User: The target is the DUF4360 domain-containing protein from Actinomadura roseirufa.

Target sequence: MTNPGRTTTVALGAALVLTALTSAPSTALASGGPTAPPPESVTVTLQGNNGSGCPRERPAEFSVNPQTHAFTIRQIGFDAEAGGDADRLAFRRNCQSGIRVTAPPEFTYALSYGDYFGYADLQPGASGLLNVSYYFQGDPGTTSYRHVIKGPVADYWQYTDTVDIAALRFLPCGERRNLNINSELRVDLGASDKSQESVIGMGPTRASTYQLVWKRCPRSGLH

Starting minibinder: MKVELKDLGDDLYEITVSLPKSSFDDLDGYEGEEKFNKFELLLEILQKFIGEENVVNTIDPETNSYVIIVGDLDKDLADKIYKFIEKFKI

Here is the predicted structure of the unmutated complex.
């Protein structure tokens, strides 16, 4: 009853004209080729995994889904701790992972999703911080996400960051830069009993997972 | 770029290098990349010279800055590292 555009009305010349007009403005022609590269044309590799929380003798485990190119990083021995007999520097640690993504030149990518897994054992009055930052090497543009966990807690944690479409940072077309993922962990003892240890860690029982989104690079047909 | 030397007590010191993201606001893409490449190079040098376990890098959302923290250092090493960073000129 509120459908004035239905085909049963005005069957005369208006229906023919509308059919021709709707056929012409159909955006099926605006749908270009594929929005993502063929899966077999993409390579994702871990180029480095460095930082105060990434000991050389315990390299991270890295895997890539060959169809989606979602990748996982499982950090080994990455935690921050304070209180009790904890080392003075242990309250603050980071791991920076360098990811190389290679694809055909008509495509580029952005990081669109991060899903982090870890553990915390925080005394009452203490807190833990996860700060994850994404940027391309040599590019000062950065996206950062901060998650705070307040004690008391003795459990696993999981946080997910989904990058809003307006905040996506694509690797500029024609460039080849590592994607850097920097994860920082901190413990703040606050008002807690300083004789007791408080800990926040990332991994090791499950990996963190990251996803890419693709776009085609603009064509310059006029030049 | 700000470089701060902090006394931690017990004859130990910490150096913080801060590069505000706002310091890039009036730079073109080449100038911005050159400046950030120098900061990334400084991080790499400090990690190699002092050891990765003694160097933290992060992006501080409170100050909107890239940060390198080096510690804990004895007085003599802290003074040498501080002078090196000042000369690095970012």
């Amino acid at each position: 009853m509120t459908n004035p555009g239905r085909t049963t009305t005005v069957a005369l010349g208006a229906a023919l004209v509308l059919t021709a007009l709707t056929s012409a403005p159909s955006t099926a022609l605006a749908s270009g080729g594929p929005t993502a590269p063929p899966p077999e044309s993409v390579t994702v590799t871990l180029q480095g995994n460095n930082g105060s929380g990434c000991p050389r003798e315990r390299p991270a485990e890295f895997s890539v889904n060959p169809q989606t190119h979602a990748f996982t990083i499982r950090q080994i021995g990455f935690d921050a701790e304070a209180g009790g007999d904890a080392d003075r520097l242990a309250f603050r640690r980071n791991c920076q992972s360098g990811i190389r993504v290679t694809a055909p030149p008509e495509f580029t990518y952005a990081l669109s999703y991060g899903d982090y897994f870890g553990y915390a054992d925080l005394q009452p009055g203490a807190s833990g911080l996860l700060n994850v930052s994404y940027y391309f090497q040599g590019d000062p543009g950065t996206t950062s996400y901060r998650h705070v966990i307040k004690g008391p807690v003795a459990d696993y944690w999981q946080y997910t960051d989904t990058v809003d479409i307006a905040a996506l940072r694509f690797l500029p077309c024609g460039e080849r830069r590592n994607l850097n993922i920097n994860s920082e962990l901190r413990v703040d003892l606050g008002a807690s009993d300083k004789s007791q240890e408080s800990v926040i860690g990332m991994g090791p029982t499950r990996a963190s997972t990251y996803q890419l989104v693709w776009k085609r690079c603009p064509r310059s047909g006029l030049h | 770029m700000k470089v701060e030397l902090k006394d931690l007590g017990d004859d130990l010191y910490e150096i913080t290098v801060s590069l505000p993201k706002s310091s890039f606001d009036d730079l073109d893409g080449y100038e911005g990349e050159e400046k950030f490449n120098k900061f990334e190079l400084l991080l790499e040098i400090l990690q190699k010279f002092i050891g990765e376990e003694n160097v933290v890098n992060t992006i501080d959302p409170e100050t909107n800055s890239y940060v390198i923290i080096v510690g804990d250092l004895d007085k003599d090493l802290a003074d040498k590292i501080y002078k090196f960073i000042e000369k690095f000129k970012i």

Model: All structures and binding effects discussed here are computed, and none is measured.

User: The first candidate is I45G/G71D. Binder Ile45, in helix 2, has no steady target contact, and loop residue Gly71 grazes target Leu89. Is this favourable or unfavourable?

Model: Favourable, by prediction, so it becomes the reference. Asp71 packs on target Leu89, which binder Asp72 lets go, and forms a salt bridge with target Arg92. Gly45 makes no steady contact. The new charge pair plausibly explains the gain, though neither replacement is tested alone.

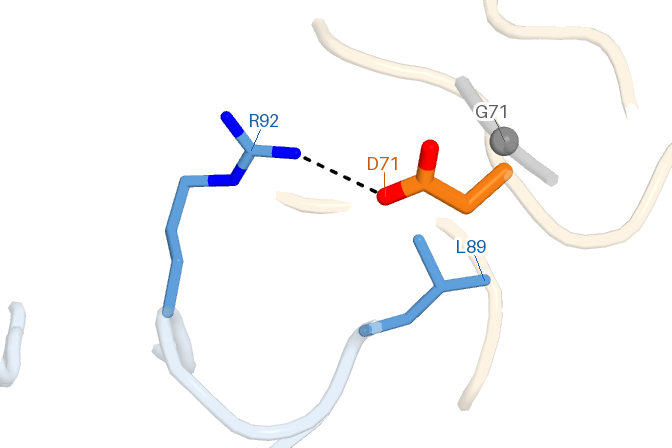
G71D beside target Leu89 and Arg92, with the old side chain gray, the new orange and target residues blue. Only one of the repeated predictions is pictured each time, with dashes for its possible hydrogen bonds; the text follows the consensus of the predictions, so the two can differ.

User: Binder Phe36, in helix 2, packs on target Tyr135 and the Gly138–Pro140 loop; Val56, in strand 3, on target Arg92 and Asn94. What happens to affinity with F36Y/V56I?

Model: Predicted affinity falls sharply, and no reliable binding mode emerges. Both side chains grow, so either might crowd a close fit.

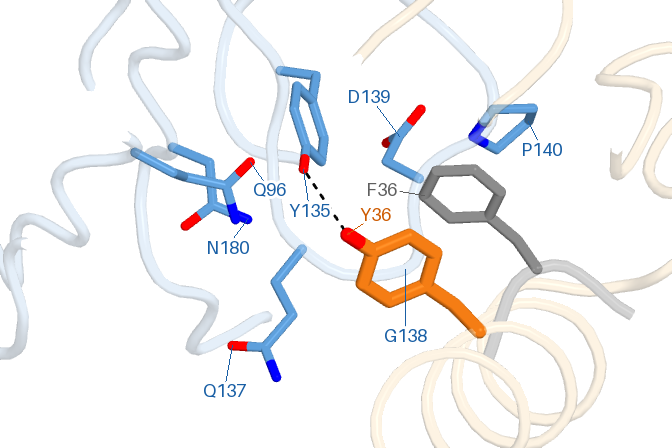
F36Y near target Tyr135 and Gln137–Pro140.

User: Binder loop residue Glu52 touches target Asn50, bonds backbone to backbone with Ser52 and forms a salt bridge with Arg56. Binder Ile69, in strand 4, lies against target Arg92. How does E52D/I69V rank?

Model: Above the reference in the predictions, and it takes over that role. Asp52 keeps the salt bridge, hydrogen-bonds to target Asn50 and Arg56's backbone, and packs on Pro55, though it nears the like-charged Glu57. Val69 still meets target Arg92.

Binder Gln47, Glu53 and Glu33 gain contacts with target Asn50, Pro55 and Gly138 respectively, while binder Thr58 loses its hydrogen bond to target Asn131. The shorter acid may seat this loop better, but Val69 could contribute too.

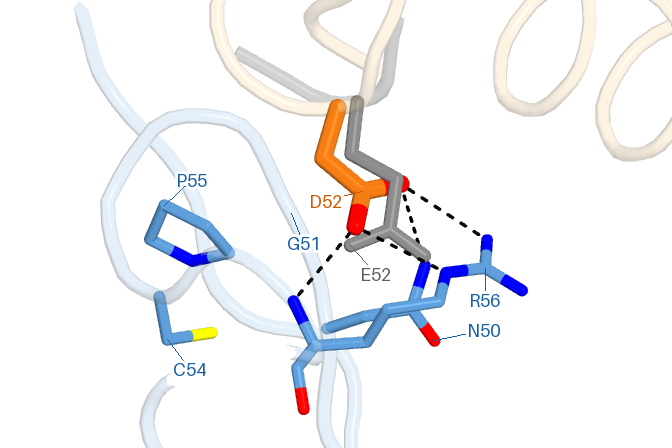
E52D near target Asn50, Pro55 and Arg56.

User: In the binder's loops, Glu53 rests on target Pro55, and Pro61 on target Arg146. What's the likely effect of E53Y/P61E?

Model: Likely a large loss in binding, with no dependable placement. Tyrosine may be too bulky, or losing proline may slacken its loop.

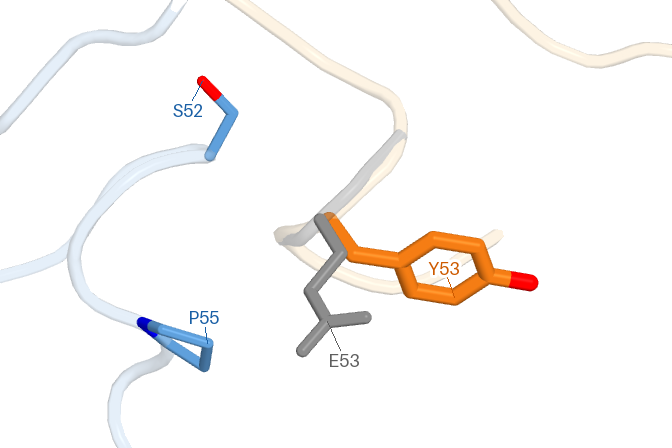
E53Y overlaid on the reference pose, near target Ser52 and Pro55.

User: Binder Gln47, in helix 2, hydrogen-bonds to target Asn50; Val55, in strand 3, brushes target Gly51, Ser52 and Asn94. Would you expect Q47H/V55I to loosen the hold?

Model: Yes, the predicted hold loosens greatly, leaving the pose uncertain. Histidine may not reproduce glutamine's hydrogen bond, and isoleucine may lack room.

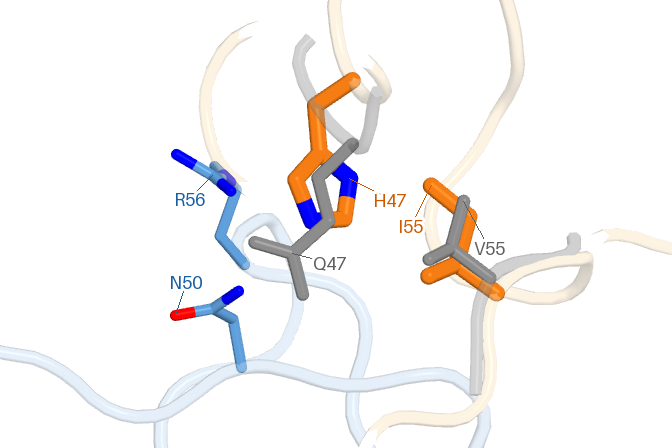
Q47H/V55I overlaid on the reference pose, near target Asn50 and Arg56.

User: Binder Glu40, in helix 2, touches target Gln137 and hydrogen-bonds to Gly138's backbone. Binder Ile59, in strand 3, has a backbone bond to target Asn131 and packs on Ser133 and Thr142. Would E40D/I59A help or hurt?

Model: It is predicted to hurt badly, with no convincing complex. Both side chains shorten, possibly costing a hydrogen bond and some packing.

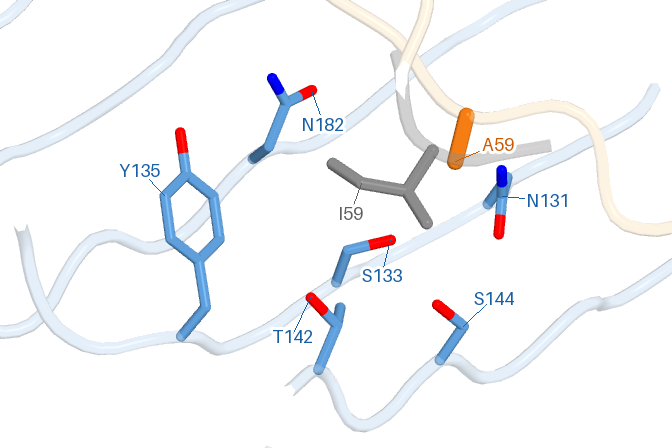
I59A overlaid on the reference pose, near target Asn131, Ser133 and Thr142.

User: Binder Phe24, in helix 1, sits on target Pro140, and Ile59 on target Ser133 and Thr142. Is F24V/I59L favourable or unfavourable?

Model: Strongly unfavourable as modelled, and the binder finds no clear position. Valine offers proline less surface, and leucine lacks the beta-branching that suits a strand; either could matter.

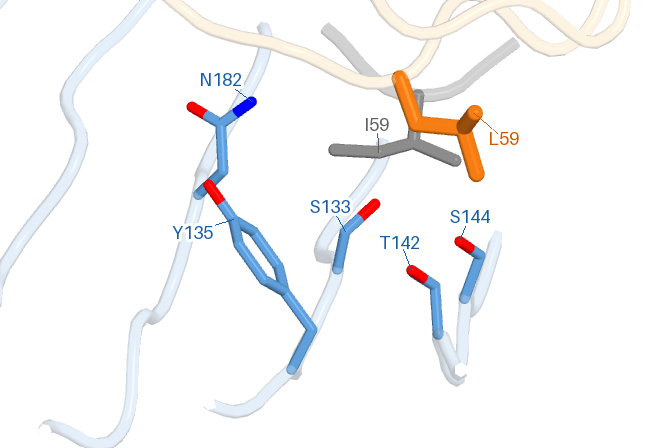
I59L near target Ser133, Tyr135 and Thr142.

User: Binder Phe36 covers target Tyr135 and Gly138–Pro140, while Asp71 meets target Leu89 and Arg92. What does F36V/D71E do to affinity?

Model: Computed affinity drops steeply, without a trustworthy pose. Valine probably cannot cover the ring's patch, and the longer acid may fit differently.

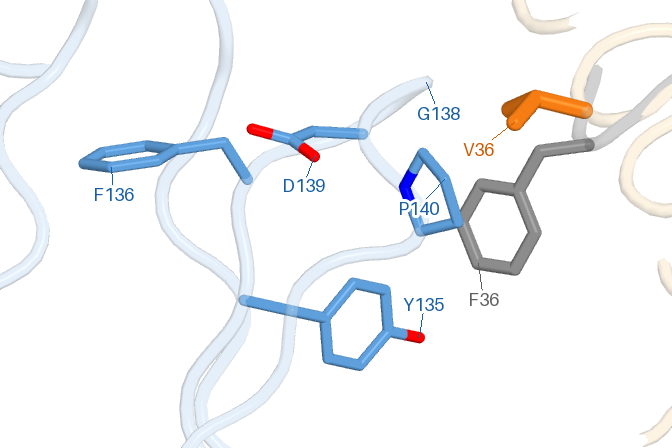
F36V overlaid on the reference pose, near target Tyr135 and Gly138–Pro140.

User: Binder Glu53 touches target Pro55, and Asp71 pairs with target Arg92. Where does E53K/D71E rank?

Model: Far below the reference, with no settled binding mode predicted. Lysine brings positive charge toward the loop bearing target Arg56. D71E now appears in two heavy losses, casting suspicion on it without isolating it.

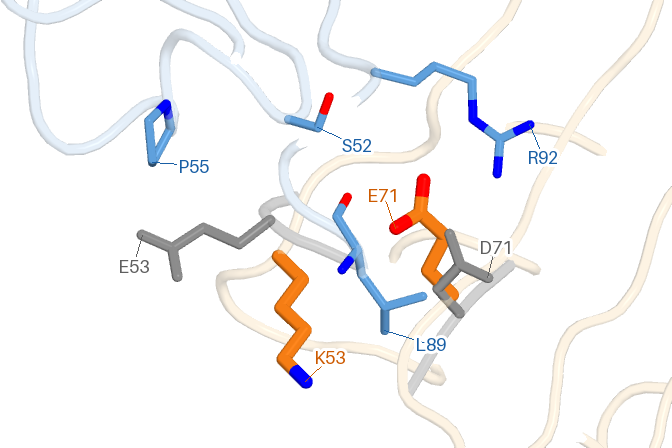
E53K/D71E overlaid on the reference pose, near target Pro55, Leu89 and Arg92.

User: Binder Phe24 and Tyr66, the latter in strand 4, both pack on target Pro140. Tyr66 also hydrogen-bonds to that proline's backbone and to target Thr142. What's the likely effect of F24V/Y66M?

Model: Likely a large loss. Val24 still touches target Pro140, but Met66 lies against target Tyr135 and makes neither hydrogen bond. Binder Gln47 and Asp52 also lose their bonds to target Asn50. The missing tyrosine hydroxyl is a plausible contributor.

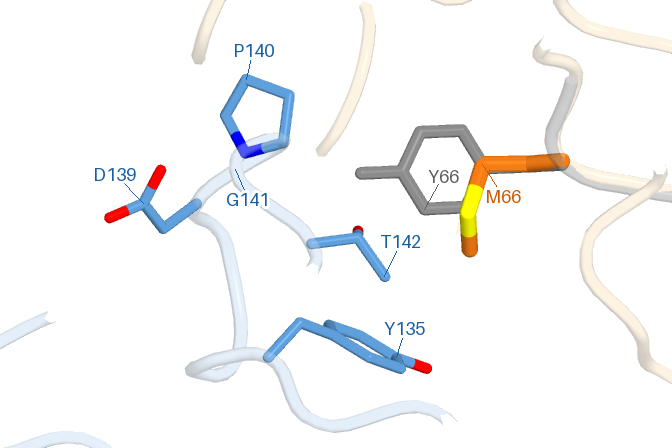
Y66M near target Tyr135, Pro140 and Thr142.

User: Binder Glu33, in helix 2, touches target Gly138 and pairs with Arg177. Binder Asn57, in strand 3, hydrogen-bonds to target Asn94 and Gln96, and through its backbone to Asn94 and Asn182. Would E33S/N57T loosen the hold?

Model: Yes, severely in the prediction, which yields no reliable arrangement. Serine cannot form the salt bridge, and threonine probably cannot reproduce the amide's bonds.

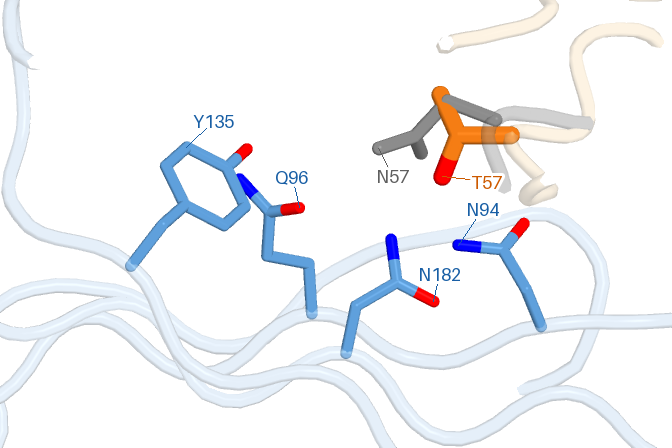
N57T overlaid on the reference pose, near target Asn94, Gln96 and Asn182.

User: Binder Phe24 contacts target Pro140, and Val69 target Arg92. Would F24H/V69Y help or hurt?

Model: Hurt, heavily, according to the prediction. His24 stays on target Pro140, while Tyr69 packs on target Phe91 and Arg92 and hydrogen-bonds to the latter. But the binder shifts: its Asp72 gains a salt bridge to target Arg88, while its Leu8 loses a backbone bond there and its Glu33 leaves target Arg177. Tyrosine's bulk may force the move.

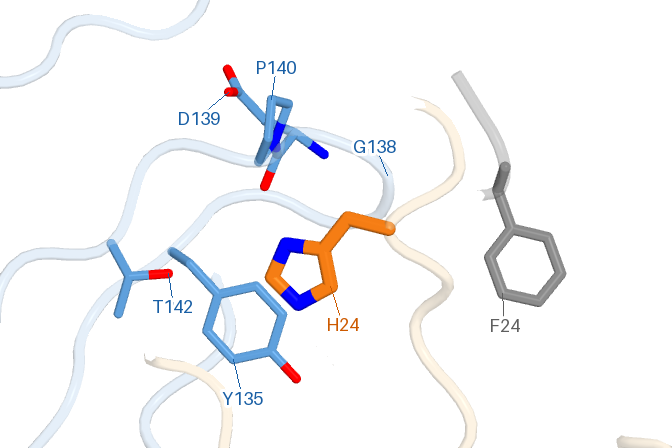
F24H near target Tyr135 and Pro140, with the old binder overlaid on the new pose.

User: Binder Gly9, in strand 1, makes a backbone hydrogen bond to target Arg88, and Glu53 leans on target Pro55. Is G9A/E53D favourable or unfavourable?

Model: Unfavourable in the model. Ala9 and binder Leu8 both lose their bonds to target Arg88, Asp53 only skims target Ser52 and Pro55, and binder Asp52 loses part of its grip. Glycine's backbone freedom and glutamate's reach may both matter.

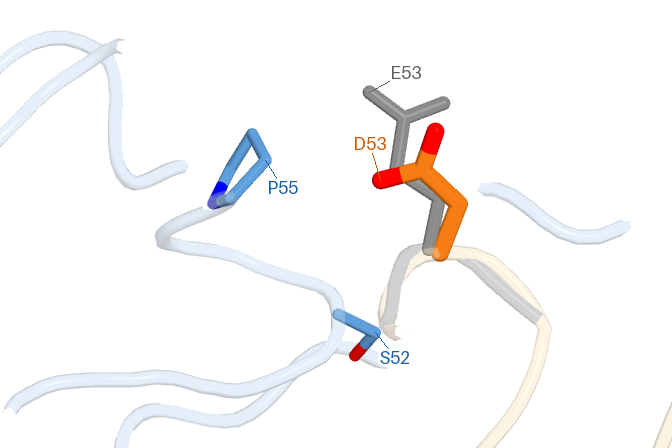
E53D near target Ser52 and Pro55.

User: Binder Glu40 hydrogen-bonds to target Gly138's backbone, and Gln47 to target Asn50. What happens to affinity with E40L/Q47A?

Model: Expected affinity falls a long way, and the placement becomes unreliable. Neither new side chain can hydrogen-bond, a likely reason.

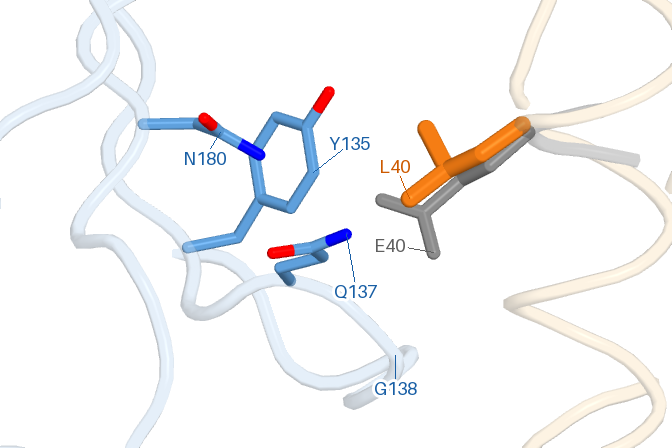
E40L overlaid on the reference pose, near target Gln137 and Gly138.

User: In binder helix 1, Lys21 lightly touches target Pro140 and Thr142, and Phe24 packs on Pro140. How does K21R/F24T rank?

Model: Below the reference, as computed. Arg21 approaches target Arg169, and Thr24 keeps contact with target Pro140. Charge repulsion or the lost ring could be responsible.

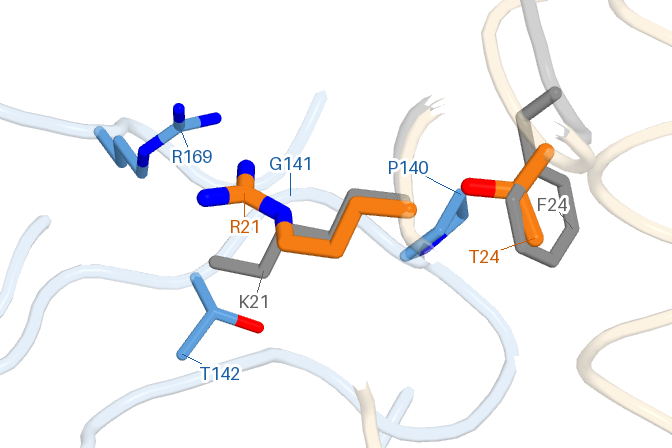
K21R/F24T near target Pro140, Thr142 and Arg169.

User: Binder Phe24 rests on target Pro140, and Glu33 meets target Gly138 and Arg177. What's the likely effect of F24Y/E33I?

Model: Likely a loss in binding. Tyr24 preserves the packing, but Ile33 only grazes its target neighbours, and binder Asp52 loses its bond to target Asn50. The missing salt bridge is the simplest guess.

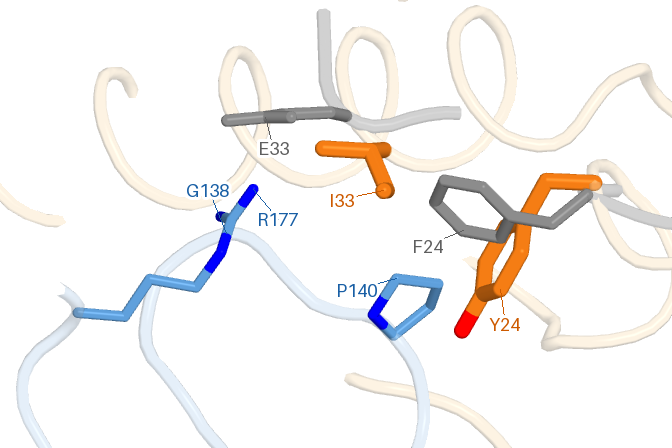
F24Y/E33I near target Gly138, Pro140 and Arg177.

User: Binder Glu33 pairs with target Arg177, while Ile59 engages target Asn131, Ser133 and Thr142. Would E33D/I59F loosen the hold?

Model: Yes, the modelled hold loosens greatly and the binder moves. Asp33 lands on target Phe91, Phe59 has no steady contact, and contacts with target Arg88, Asn50 and Pro55 are lost. The ring may not fit, or the shorter acid may miss its partner.

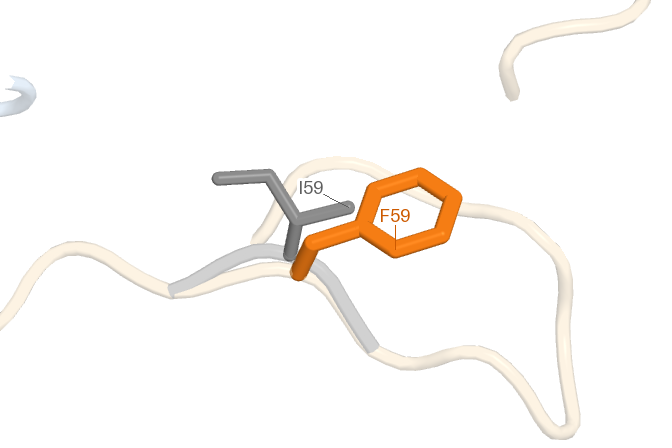
I59F, with the old binder overlaid on the new pose and no target residue close enough to draw.

User: Binder Glu40 bonds to target Gly138's backbone, and Gln47 to target Asn50. Would E40P/Q47M help or hurt?

Model: Hurt, by a wide predicted margin, with no credible pose. Both polar groups disappear, and proline may also distort helix 2.

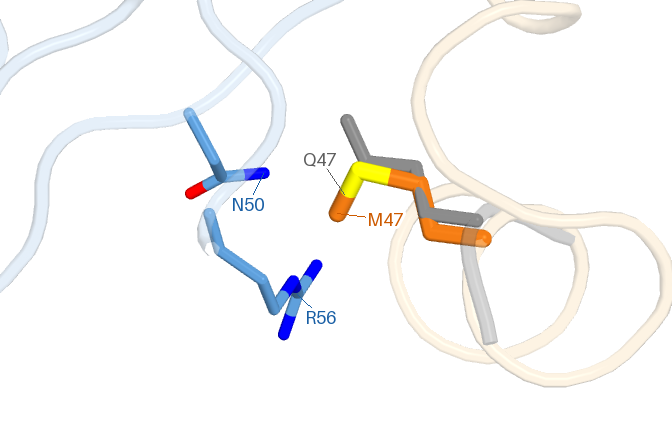
Q47M overlaid on the reference pose, near target Asn50 and Arg56.

User: Which design comes out best, and what does this target want?

Model: The best carries I45G/E52D/I69V/G71D. It is predicted to bind far better than the start, with a confidently modelled interface.

Final sequence: MKVELKDLGDDLYEITVSLPKSSFDDLDGYEGEEKFNKFELLLEGLQKFIGDENVVNTIDPETNSYVIVVDDLDKDLADKIYKFIEKFKI

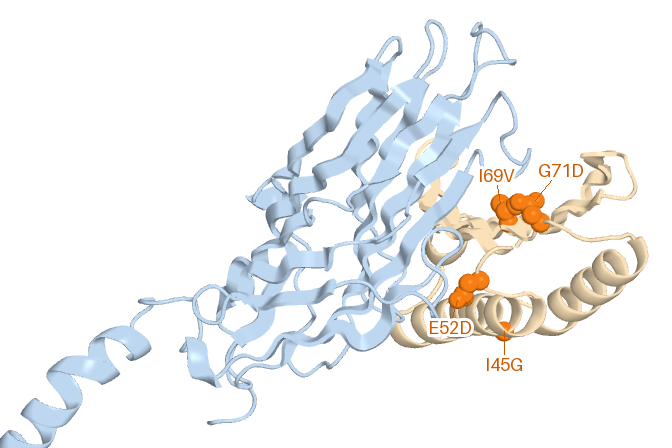
The final complex, target pale blue and binder pale orange, with changed side chains as orange spheres.

Replacements came in pairs, so preferences at single positions are inferences. The predictions favour binder acids facing target arginines: Asp10 with Arg88, Glu14 and Asp71 with Arg92, Glu33 with Arg177, and Asp52 with Arg56. Binder strand 3 supplies central hydrogen bonds, through Asn57, Thr58 and the backbone of Ile59.

Around the target's Tyr135–Thr142 stretch, they favour binder aromatics Phe24, Phe36 and Tyr66, alongside Glu40 and the branched Ile59. Elsewhere on the binder, they favour flexible Gly9, polar Gln47, long Glu53 and compact valines at 55, 56 and 69.

They argue against adding bulk at close contacts, shrinking the aromatics, removing hydrogen-bonding groups or placing positive charge near target arginines. Even swapping aspartate and glutamate needs care, since the preferred length appears to differ from site to site.